# Aromatic loops and a basic helix: a nanobody on a glutaredoxin-like protein

The target is a glutaredoxin-like protein, possibly one domain of a longer chain. The surface covered by the binder is rich in aromatic side chains, with a basic patch at one edge. The binder is a nanobody, a single antibody domain that makes contact mainly through three loops, CDR1, CDR2 and CDR3. Every verdict on binding here is a prediction drawn from a modelled interface, and the structures too are computed, not measured.

Target sequence: MSTNRRILTKKTENISNFINNYHSDVINEVEESITNNRVVVVGMAYNPHVSKVNKVLGEQGVQFKYLEYGSYFSMWSQRLSIKMFTGFPTYPQVFVDGTLIGGCDDTIKELNEGTLFNDLKKK

Starting nanobody sequence: QVQLQESGGGLVQPGGSLRLSCAASGSIFSLDATGWYRQAPGKQRELVAAIISKGTLPYADSVKGRFTISRDNAKNTVYLQMNSLKPEDTAVYYCTAVSERRGRHYWGQGTQVTVSS

Predicted starting complex, target first:
């Protein structure tokens, strides 16, 4: 399902160029990772929700790639760039087969009540 | 916006103690982390200690066992207790706070700590 969030389209040329280049290397890495890995967790150091979701996925036998972008005191602009890319305002950001499924609580709900992880769990 | 006000700096003899305070005001509901950087002359800023809702982050190796960060949520104030001070601890100490949601990093104006005989 696509989103219908409004995005301002009228910008000056120099602002459009700035936005297009804003940490594009980080965005490329995230895109490559979600293309090449079935489950990706994007997070940051010392975030308890990131730690929790990584632990829960591990306990369920789900293999995943973890991308870490700094901590509370570093790389906040790179993390902002990822939020601008996905439209999701918090960490972790969890992807299954290239689809953003949400953060920690959303992932746990999917593991317990959904089907997206059914062929990814260890039996 | 968030405003951070440091206090408690000064001159102290080696082996002495100081307690720095950082009072936060304004739109503080979005703050995820508060901490202390220091900058000695000719050196880069160094994160010394920080605190989040679930506890403290690792201290800088140079201050482990001597410095303690704590928080009084009722006063919206974070403290840095500095014990067994050494001349190498001489620096301007900056209170800093981070709002991950806002993508913002806030700084106080700094307070001078000088450890000298």

Residues are numbered sequentially along each chain, not by an antibody scheme. In the starting model, the target's Tyr46, Tyr72 and Phe73 lay on loops, and Pro48, Trp76, Arg79 and Lys83 on helices. From CDR1, the binder's Asp32 and Ala33 met Tyr72, and Ala33 also met Phe73. From CDR2, Ala50 and Leu57 lay against Phe73, Ile52 against Tyr72, Lys54 against Pro48, and both Leu57 and Pro58 against Tyr46. Framework Leu47 supported the Phe73 contact. In CDR3, Thr96 and Val98 reached Phe73, Val98 also touched Tyr72, and His105 met Trp76. Glu100 formed salt bridges with Arg79 and Lys83, hydrogen-bonded to Lys83 through its backbone, and packed on Met44 and Arg79.

Each round below applied one or two mutations to the incumbent, the best design so far.

Round 1. Histidine in place of Leu57 (CDR2) was combined with serine in place of Arg101 (CDR3). Leu57 packed on the target's Tyr46 and Phe73, while Arg101 only grazed Lys83. In this model, the pair appeared to leave the binder no better or worse at binding the target, and the starting design remained the incumbent. His57 kept both aromatic contacts, Ser101 had no lasting one, and Ile52 additionally met Tyr46. Histidine's flat ring can probably stand in for leucine against aromatic neighbours.

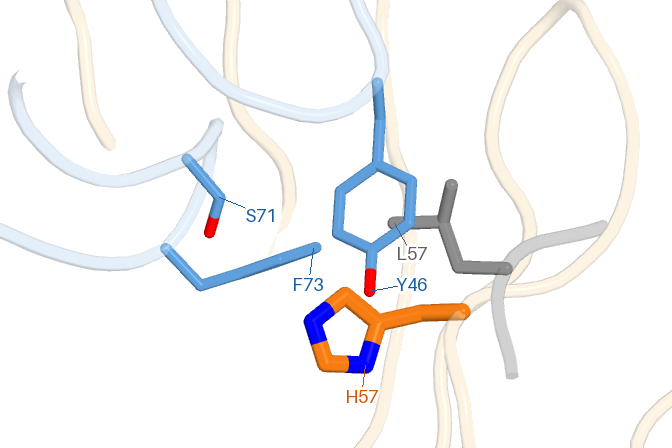
Histidine in place of Leu57, with the old side chain in gray, the new one in orange and the target's Tyr46, Ser71 and Phe73 in blue. Throughout, dashed lines are the polar contacts of just the one model drawn; some don't hold up in repeat predictions, and the text doesn't count them.

Round 2. Lysine in place of Gly103 was tried alone. This CDR3 glycine had no lasting contact with the target. The lysine variant, modelled in complex with the target, was seemingly a weaker binder, and the incumbent stood. The new side chain had no reliably predicted position. A likely reason is charge: the nearby target surface carries Arg79 and Lys83, which would repel another positive group.

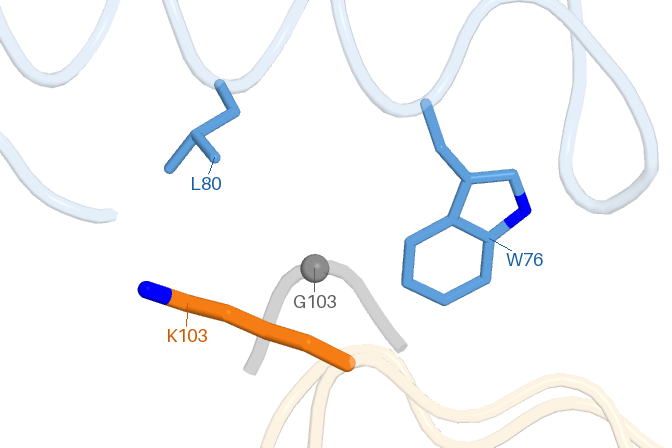
Lysine in place of Gly103, shown with the target's Trp76 and Leu80.

Round 3. Leucine in place of Ile52 (CDR2) accompanied glycine in place of Glu100 (CDR3). Ile52 packed on Tyr72; Glu100 supplied the salt bridges to Arg79 and Lys83, the backbone hydrogen bond to Lys83, and packing on Met44 and Arg79. In the presence of both mutations, predicted binding to the target appeared diminished, so the incumbent was kept. Neither new residue was placed with confidence. Loss of the negative charge opposite two basic residues probably contributed, but the pair does not separate its effect from that of leucine.

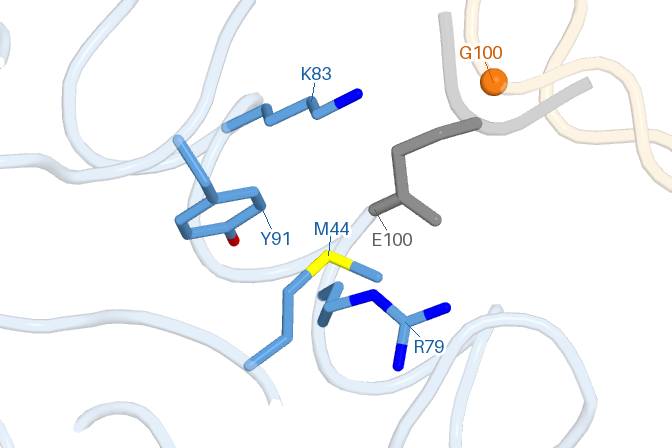
Glycine in place of Glu100, shown with the target's Met44, Arg79, Lys83 and Tyr91.

Round 4. Aspartate in place of Pro58 changed a CDR2 residue that lay against the target's Tyr46. With this single mutation applied, contact with the target was expected to weaken, and the incumbent was unchanged. The model gave no dependable position for Asp58. A charged, strongly hydrated side chain is probably a poor replacement for a compact nonpolar one beside an aromatic ring.

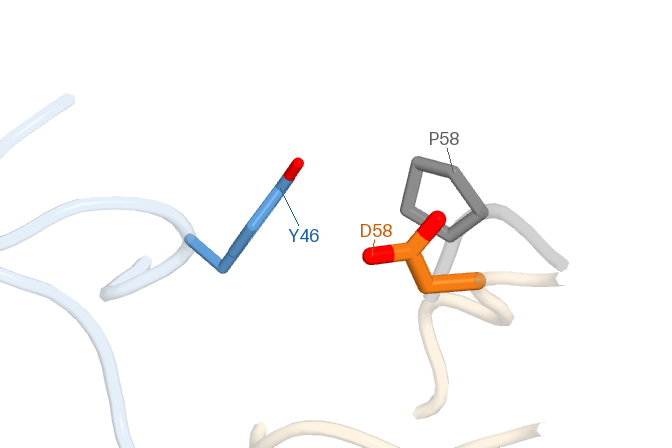
Aspartate in place of Pro58, laid onto the earlier design's pose beside the target's Tyr46.

Round 5. Two CDR2 mutations came together: leucine in place of Ala50, which packed on Phe73, and alanine in place of Pro58, which packed on Tyr46. Once they were introduced, the predicted interaction between binder and target weakened, and the incumbent held its place. Neither replacement had a trustworthy pose. Leucine may be too bulky where alanine fitted, and alanine offers less surface than proline, but the result cannot be divided between them.

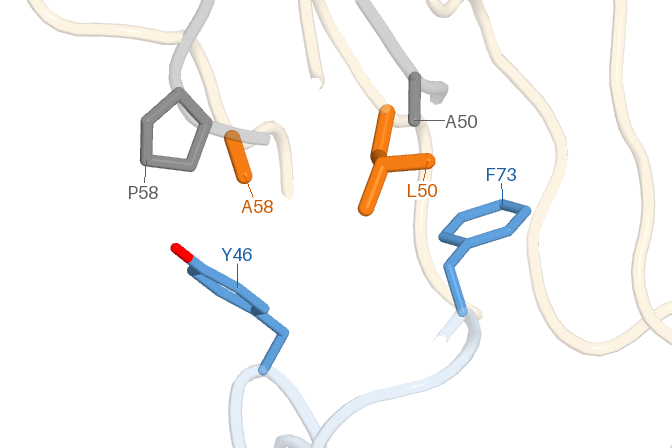
Leucine in place of Ala50 and alanine in place of Pro58, shown with the target's Tyr46 and Phe73.

Round 6. In CDR1, leucine in place of Asp32 was joined by lysine in place of Gly35. Asp32 packed on Tyr72, and Gly35 came only marginally close to Phe73. In this model, the pair appeared to leave the binder worse at binding the target, and it was not carried forward. Both new side chains were left without a confident position. Lysine is long and charged where glycine had no side chain at all, which may have disturbed the fit near Phe73, though leucine could share the blame.

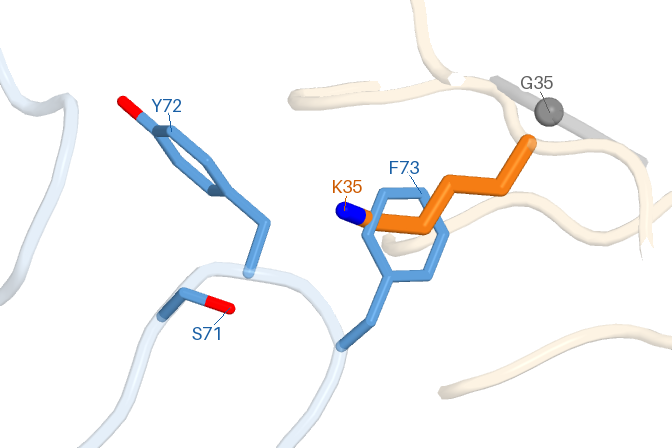
Lysine in place of Gly35, laid onto the earlier design's pose near the target's Ser71, Tyr72 and Phe73.

Round 7. Tyrosine in place of Thr34 (CDR1) was paired with asparagine in place of Gly103 (CDR3). Thr34 had only a marginal contact with Phe73, and Gly103 had none that lasted. The double variant, modelled in complex with the target, was seemingly a stronger binder and became the incumbent. Tyr34 still made only slight contact with Phe73, whereas Asn103 packed on Leu80 and hydrogen-bonded to Lys83. Glu100 also packed on Lys83, while Thr96 lost Phe73. Asparagine's neutral polar side chain plausibly suits this basic edge, but tyrosine's share is unknown.

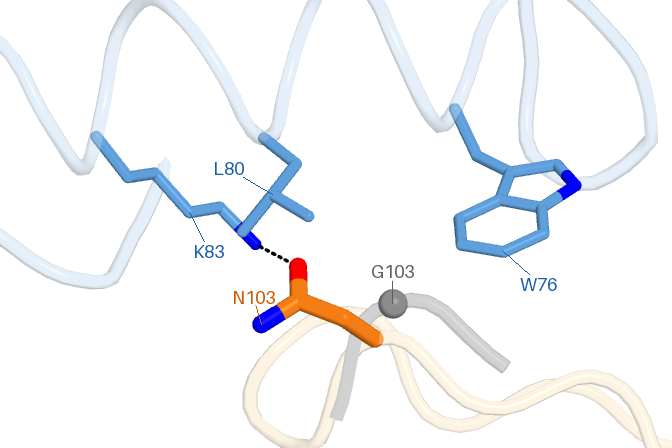
Asparagine in place of Gly103, shown with the target's Trp76, Leu80 and Lys83.

Round 8. Aspartate in place of Ser99 altered a CDR3 residue with no lasting target contact. In the presence of this single mutation, predicted binding to the target appeared enhanced, and the variant was carried forward as the incumbent. Asp99 itself still touched nothing on the target. Around it, Glu100 gained packing on Tyr72 but lost it on Lys83, and Arg101 packed on Thr90. These contacts do not clearly explain the gain; an added negative charge may favour a surface bearing Arg79 and Lys83, even without direct contact.

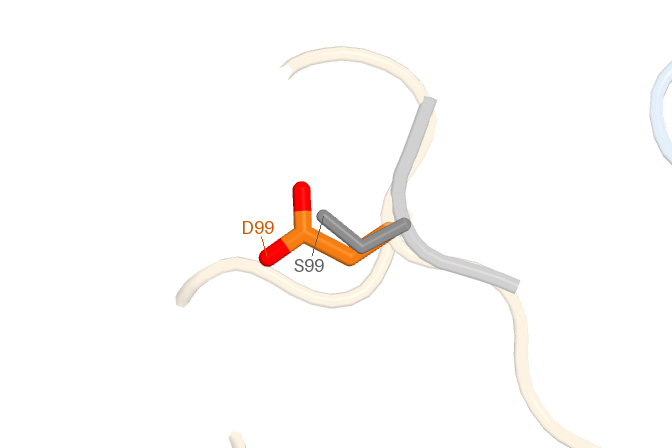
Aspartate in place of Ser99, with no target residue close enough to be drawn.

Round 9. Leucine in place of Arg101 was tested next. This CDR3 arginine now packed on the target's Thr90. With the mutation applied, contact with the target was expected to persist unchanged in strength, and the incumbent stayed as it was. Leu101 packed on Pro89 instead of Thr90. One modest contact seems to have been exchanged for another, with no sign that the arginine's charge was needed.

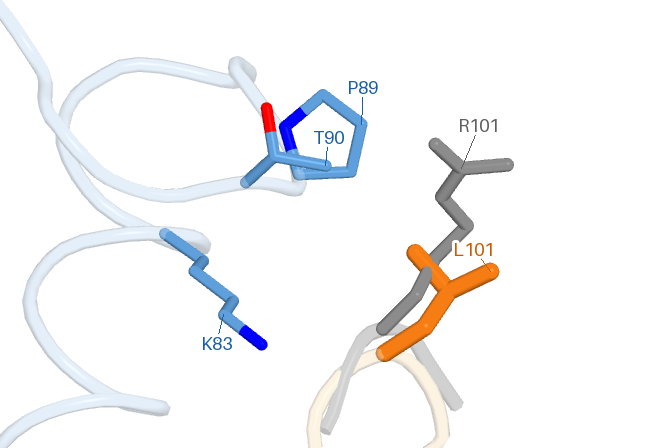
Leucine in place of Arg101, shown with the target's Lys83, Pro89 and Thr90.

Round 10. Serine in place of Ile52 (CDR2) was combined with glycine in place of Arg101 (CDR3). Ile52 packed on Tyr72 and Arg101 on Thr90. Once both were introduced, the predicted interaction strengthened, and this design became the incumbent. Ser52 kept its contact with Tyr72 and its side chain hydrogen-bonded to the backbone of Tyr46, while Gly101 only skimmed Pro89 and Thr90. Lys54 now packed on Tyr46 and Ser51, and Leu57 on Phe73, although Asn103 lost Leu80. Serine's added polar contact is a plausible source of the gain, but the glycine was not tested apart from it.

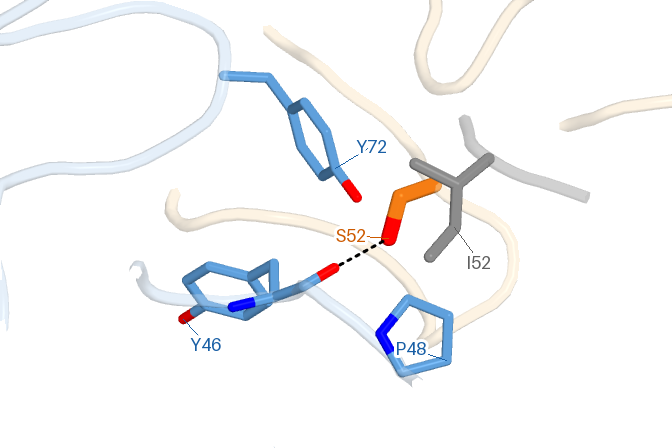
Serine in place of Ile52, shown with the target's Tyr46, Pro48 and Tyr72.

Round 11. Two CDR1 mutations followed: tyrosine in place of Asp32, which packed on Tyr72, and arginine in place of Tyr34, which barely reached Phe73. In this model, the pair appeared to leave the binder far worse at binding the target, and the incumbent remained. Neither residue could be placed reliably. Two large side chains, one of them charged, were probably hard to accommodate beside Tyr72 and Phe73, but their effects cannot be separated.

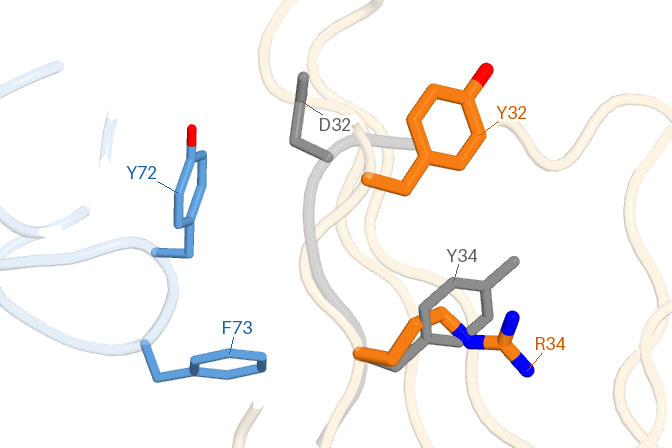
Tyrosine in place of Asp32 and arginine in place of Tyr34, laid onto the earlier design's pose near the target's Tyr72 and Phe73.

Round 12. Methionine in place of Lys54 (CDR2) came with arginine in place of His105 (CDR3). Lys54 packed on Tyr46, Pro48 and Ser51 and hydrogen-bonded to Ser51; His105 packed on Trp76. The double variant, modelled in complex with the target, was seemingly a stronger binder and replaced the incumbent. Met54 gave up the hydrogen bond but packed on Tyr46, Asn47, Pro48 and Ser51, while Arg105 made only slight contact with Trp76. An uncharged, flexible side chain probably suits this mostly nonpolar spot, though the arginine's part remains open.

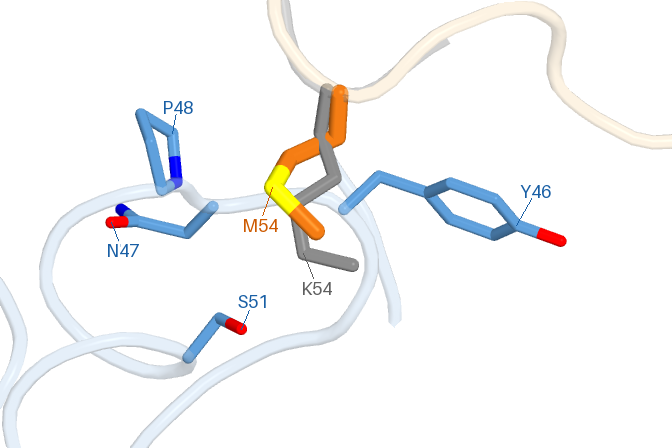
Methionine in place of Lys54, shown with the target's Tyr46, Asn47, Pro48 and Ser51.

Round 13. Glycine in place of Thr56 and asparagine in place of Pro58 both fell in CDR2. Thr56 made slight contact with Tyr46, and Pro58 packed on it. In the presence of the two mutations, predicted binding to the target appeared greatly diminished, and the incumbent was retained. Neither had a confident pose. Glycine removes a side chain and asparagine puts a polar one against an aromatic ring; either or both could account for the loss.

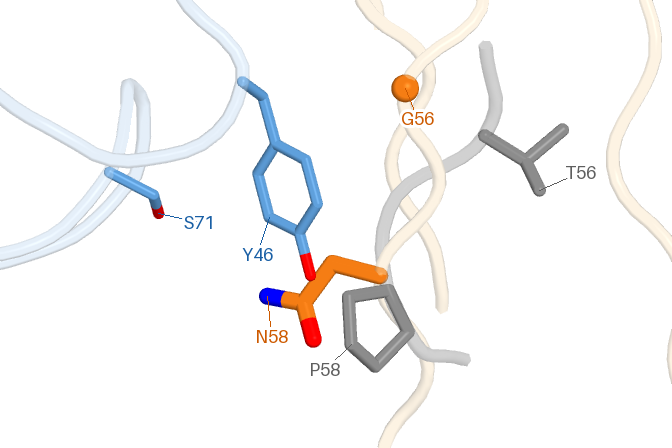
Asparagine in place of Pro58 and glycine in place of Thr56, shown with the target's Tyr46 and Ser71.

Round 14. Valine in place of Ser52 and glycine in place of Leu57 were applied together in CDR2. Ser52 packed on Tyr72 and hydrogen-bonded to the backbone of Tyr46; Leu57 packed on Tyr46 and Phe73. With both applied, contact with the target was expected to weaken severely, and the incumbent stood. Val52 packed on Tyr46 and Tyr72 without the hydrogen bond, and Gly57 kept only a trace of contact with Tyr46. Met54 also lost Asn47, and Val98 lost Trp76. The missing leucine side chain and the missing hydrogen bond are both likely contributors.

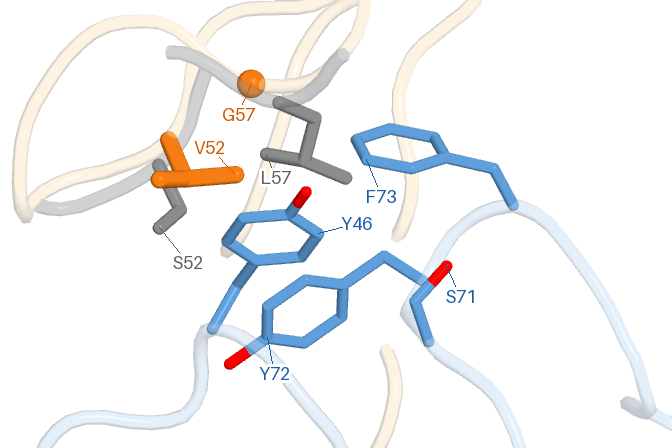
Valine in place of Ser52 and glycine in place of Leu57, shown with the target's Tyr46, Ser71, Tyr72 and Phe73.

Round 15. Leucine in place of Asp32 was paired with serine in place of Ala33, both in CDR1. Asp32 packed on Tyr72, and Ala33 on Tyr72 and Phe73. Once these were introduced, the predicted interaction weakened drastically, leaving the incumbent in place. Neither new side chain had a dependable position. Serine is more polar than alanine beside two aromatic rings, and leucine lacks aspartate's charge, but the contacts do not show which change mattered more.

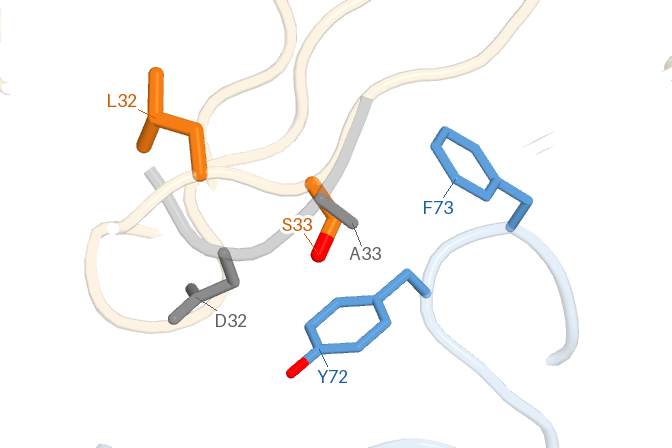
Serine in place of Ala33 and leucine in place of Asp32, shown with the target's Tyr72 and Phe73.

Round 16. Proline in place of Val98 was tried alone in CDR3, where valine packed on Tyr72, Phe73 and Trp76. In this model, the mutation appeared to leave the binder no better or worse at binding the target, and the incumbent was kept. Pro98 preserved all three contacts. Asp32 gained packing on Pro48 and a hydrogen bond to Tyr72, while Glu100 exchanged packing on Tyr72 for Lys83. Another compact nonpolar side chain apparently serves this aromatic pocket equally well.

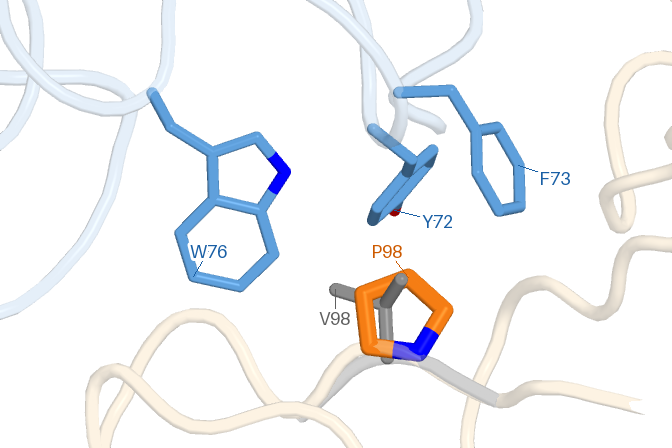
Proline in place of Val98, shown with the target's Tyr72, Phe73 and Trp76.

Round 17. Isoleucine in place of Tyr34 (CDR1) accompanied leucine in place of Met54 (CDR2). Tyr34 made slight contact with Phe73; Met54 packed on Tyr46, Asn47, Pro48 and Ser51. The double variant, modelled in complex with the target, was seemingly a weaker binder, and the incumbent survived. Ile34 still only brushed Phe73, while Leu54 retained all of methionine's contacts except Ser51. The shorter reach of leucine may have contributed, but so may the loss of tyrosine.

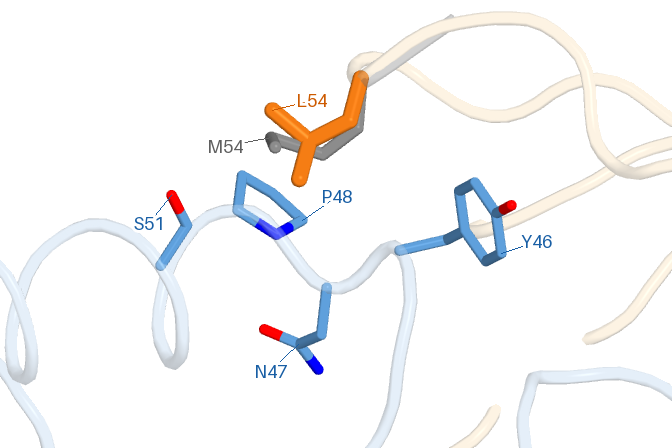
Leucine in place of Met54, shown with the target's Tyr46, Asn47, Pro48 and Ser51.

Round 18. Threonine in place of Ala33 (CDR1) was joined by arginine in place of Leu57 (CDR2). Ala33 packed on Tyr72 and Phe73, and Leu57 on Tyr46 and Phe73. In the presence of both, predicted binding to the target appeared sharply diminished, and neither was kept. No confident placement emerged for either residue. Threonine is bulkier and more polar than alanine, and arginine brings charge to a nonpolar contact, so both are plausible causes.

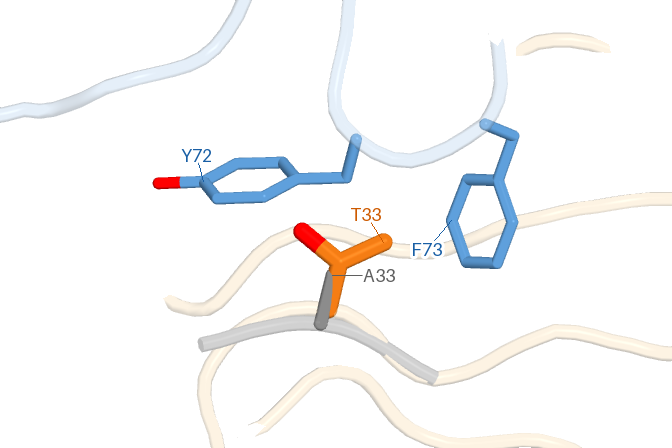
Threonine in place of Ala33, laid onto the earlier design's pose near the target's Tyr72 and Phe73.

Round 19. Alanine replaced both Ser52 (CDR2) and Glu100 (CDR3). Ser52 packed on Tyr72 and hydrogen-bonded to the backbone of Tyr46. Glu100 packed on Met44 and Tyr72, formed salt bridges with Arg79 and Lys83, and hydrogen-bonded to Lys83 through its backbone. With both alanines applied, contact with the target was expected to weaken greatly, and the incumbent was not displaced. Each alanine kept only packing on Tyr72. The lost polar and charged contacts probably explain much of the decline, without showing how it divides.

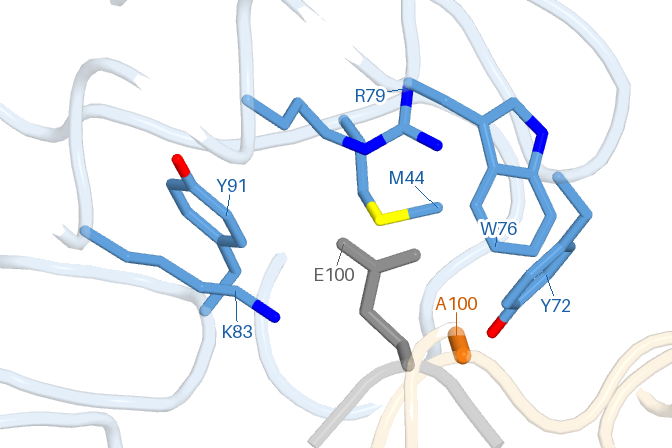
Alanine in place of Glu100, shown with the target's Met44, Tyr72, Trp76, Arg79, Lys83 and Tyr91.

The design reached in round 12 was therefore the overall best, predicted to bind far better than the starting nanobody. It carried Tyr34, Ser52, Met54, Asp99, Gly101, Asn103 and Arg105.

Final nanobody sequence: QVQLQESGGGLVQPGGSLRLSCAASGSIFSLDAYGWYRQAPGKQRELVAAISSMGTLPYADSVKGRFTISRDNAKNTVYLQMNSLKPEDTAVYYCTAVDEGRNRRYWGQGTQVTVSS

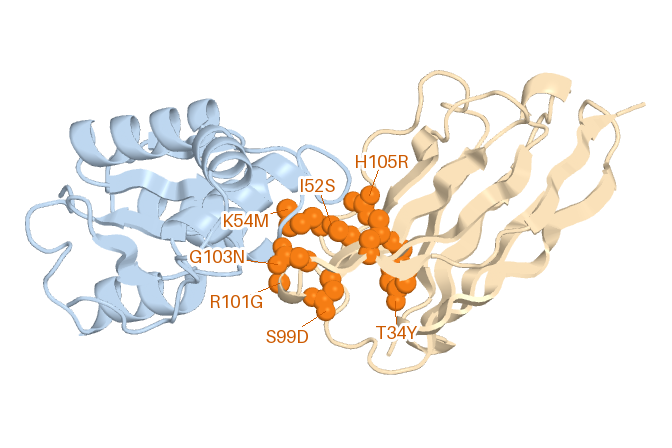
The whole final complex, with the target in pale blue, the binder in pale orange and the side chains that differ from the start as orange spheres.

What this target wants, as far as the predictions show, is a snug nonpolar surface for its aromatic loops and negative charge for its basic helix. Against Tyr72 and Phe73, they favor small Ala33 and Ala50, and a compact nonpolar residue at 98, where valine and proline served equally. Against Tyr46, they favor Pro58; aspartate was unfavorable there by itself, while alanine and asparagine failed only in company. Leu57 also suits this region. Histidine was tolerated there in an early pair, whereas glycine and arginine belonged to pairs that fared far worse.

At 52, a small side chain able to hydrogen-bond to the backbone of Tyr46 looks best, and at 54 a long, uncharged one such as methionine, though both entered alongside other mutations. Asp32 is best kept, since every pair that replaced it lost ground. Glu100 answers Arg79 and Lys83, and both pairs that removed it were predicted to be weaker. Asp99 helped by itself without touching the target, for reasons that remain uncertain. At 103, lysine was unfavorable alone, while asparagine arrived in a favorable pair and hydrogen-bonded to Lys83. Position 101 appears permissive.

The predictions thus advise against adding positive charge at 103, placing charge against Tyr46, or trimming the side chains that cover the aromatic loops. Where mutations were tested only in pairs, testing them singly would be the natural way to settle which one matters.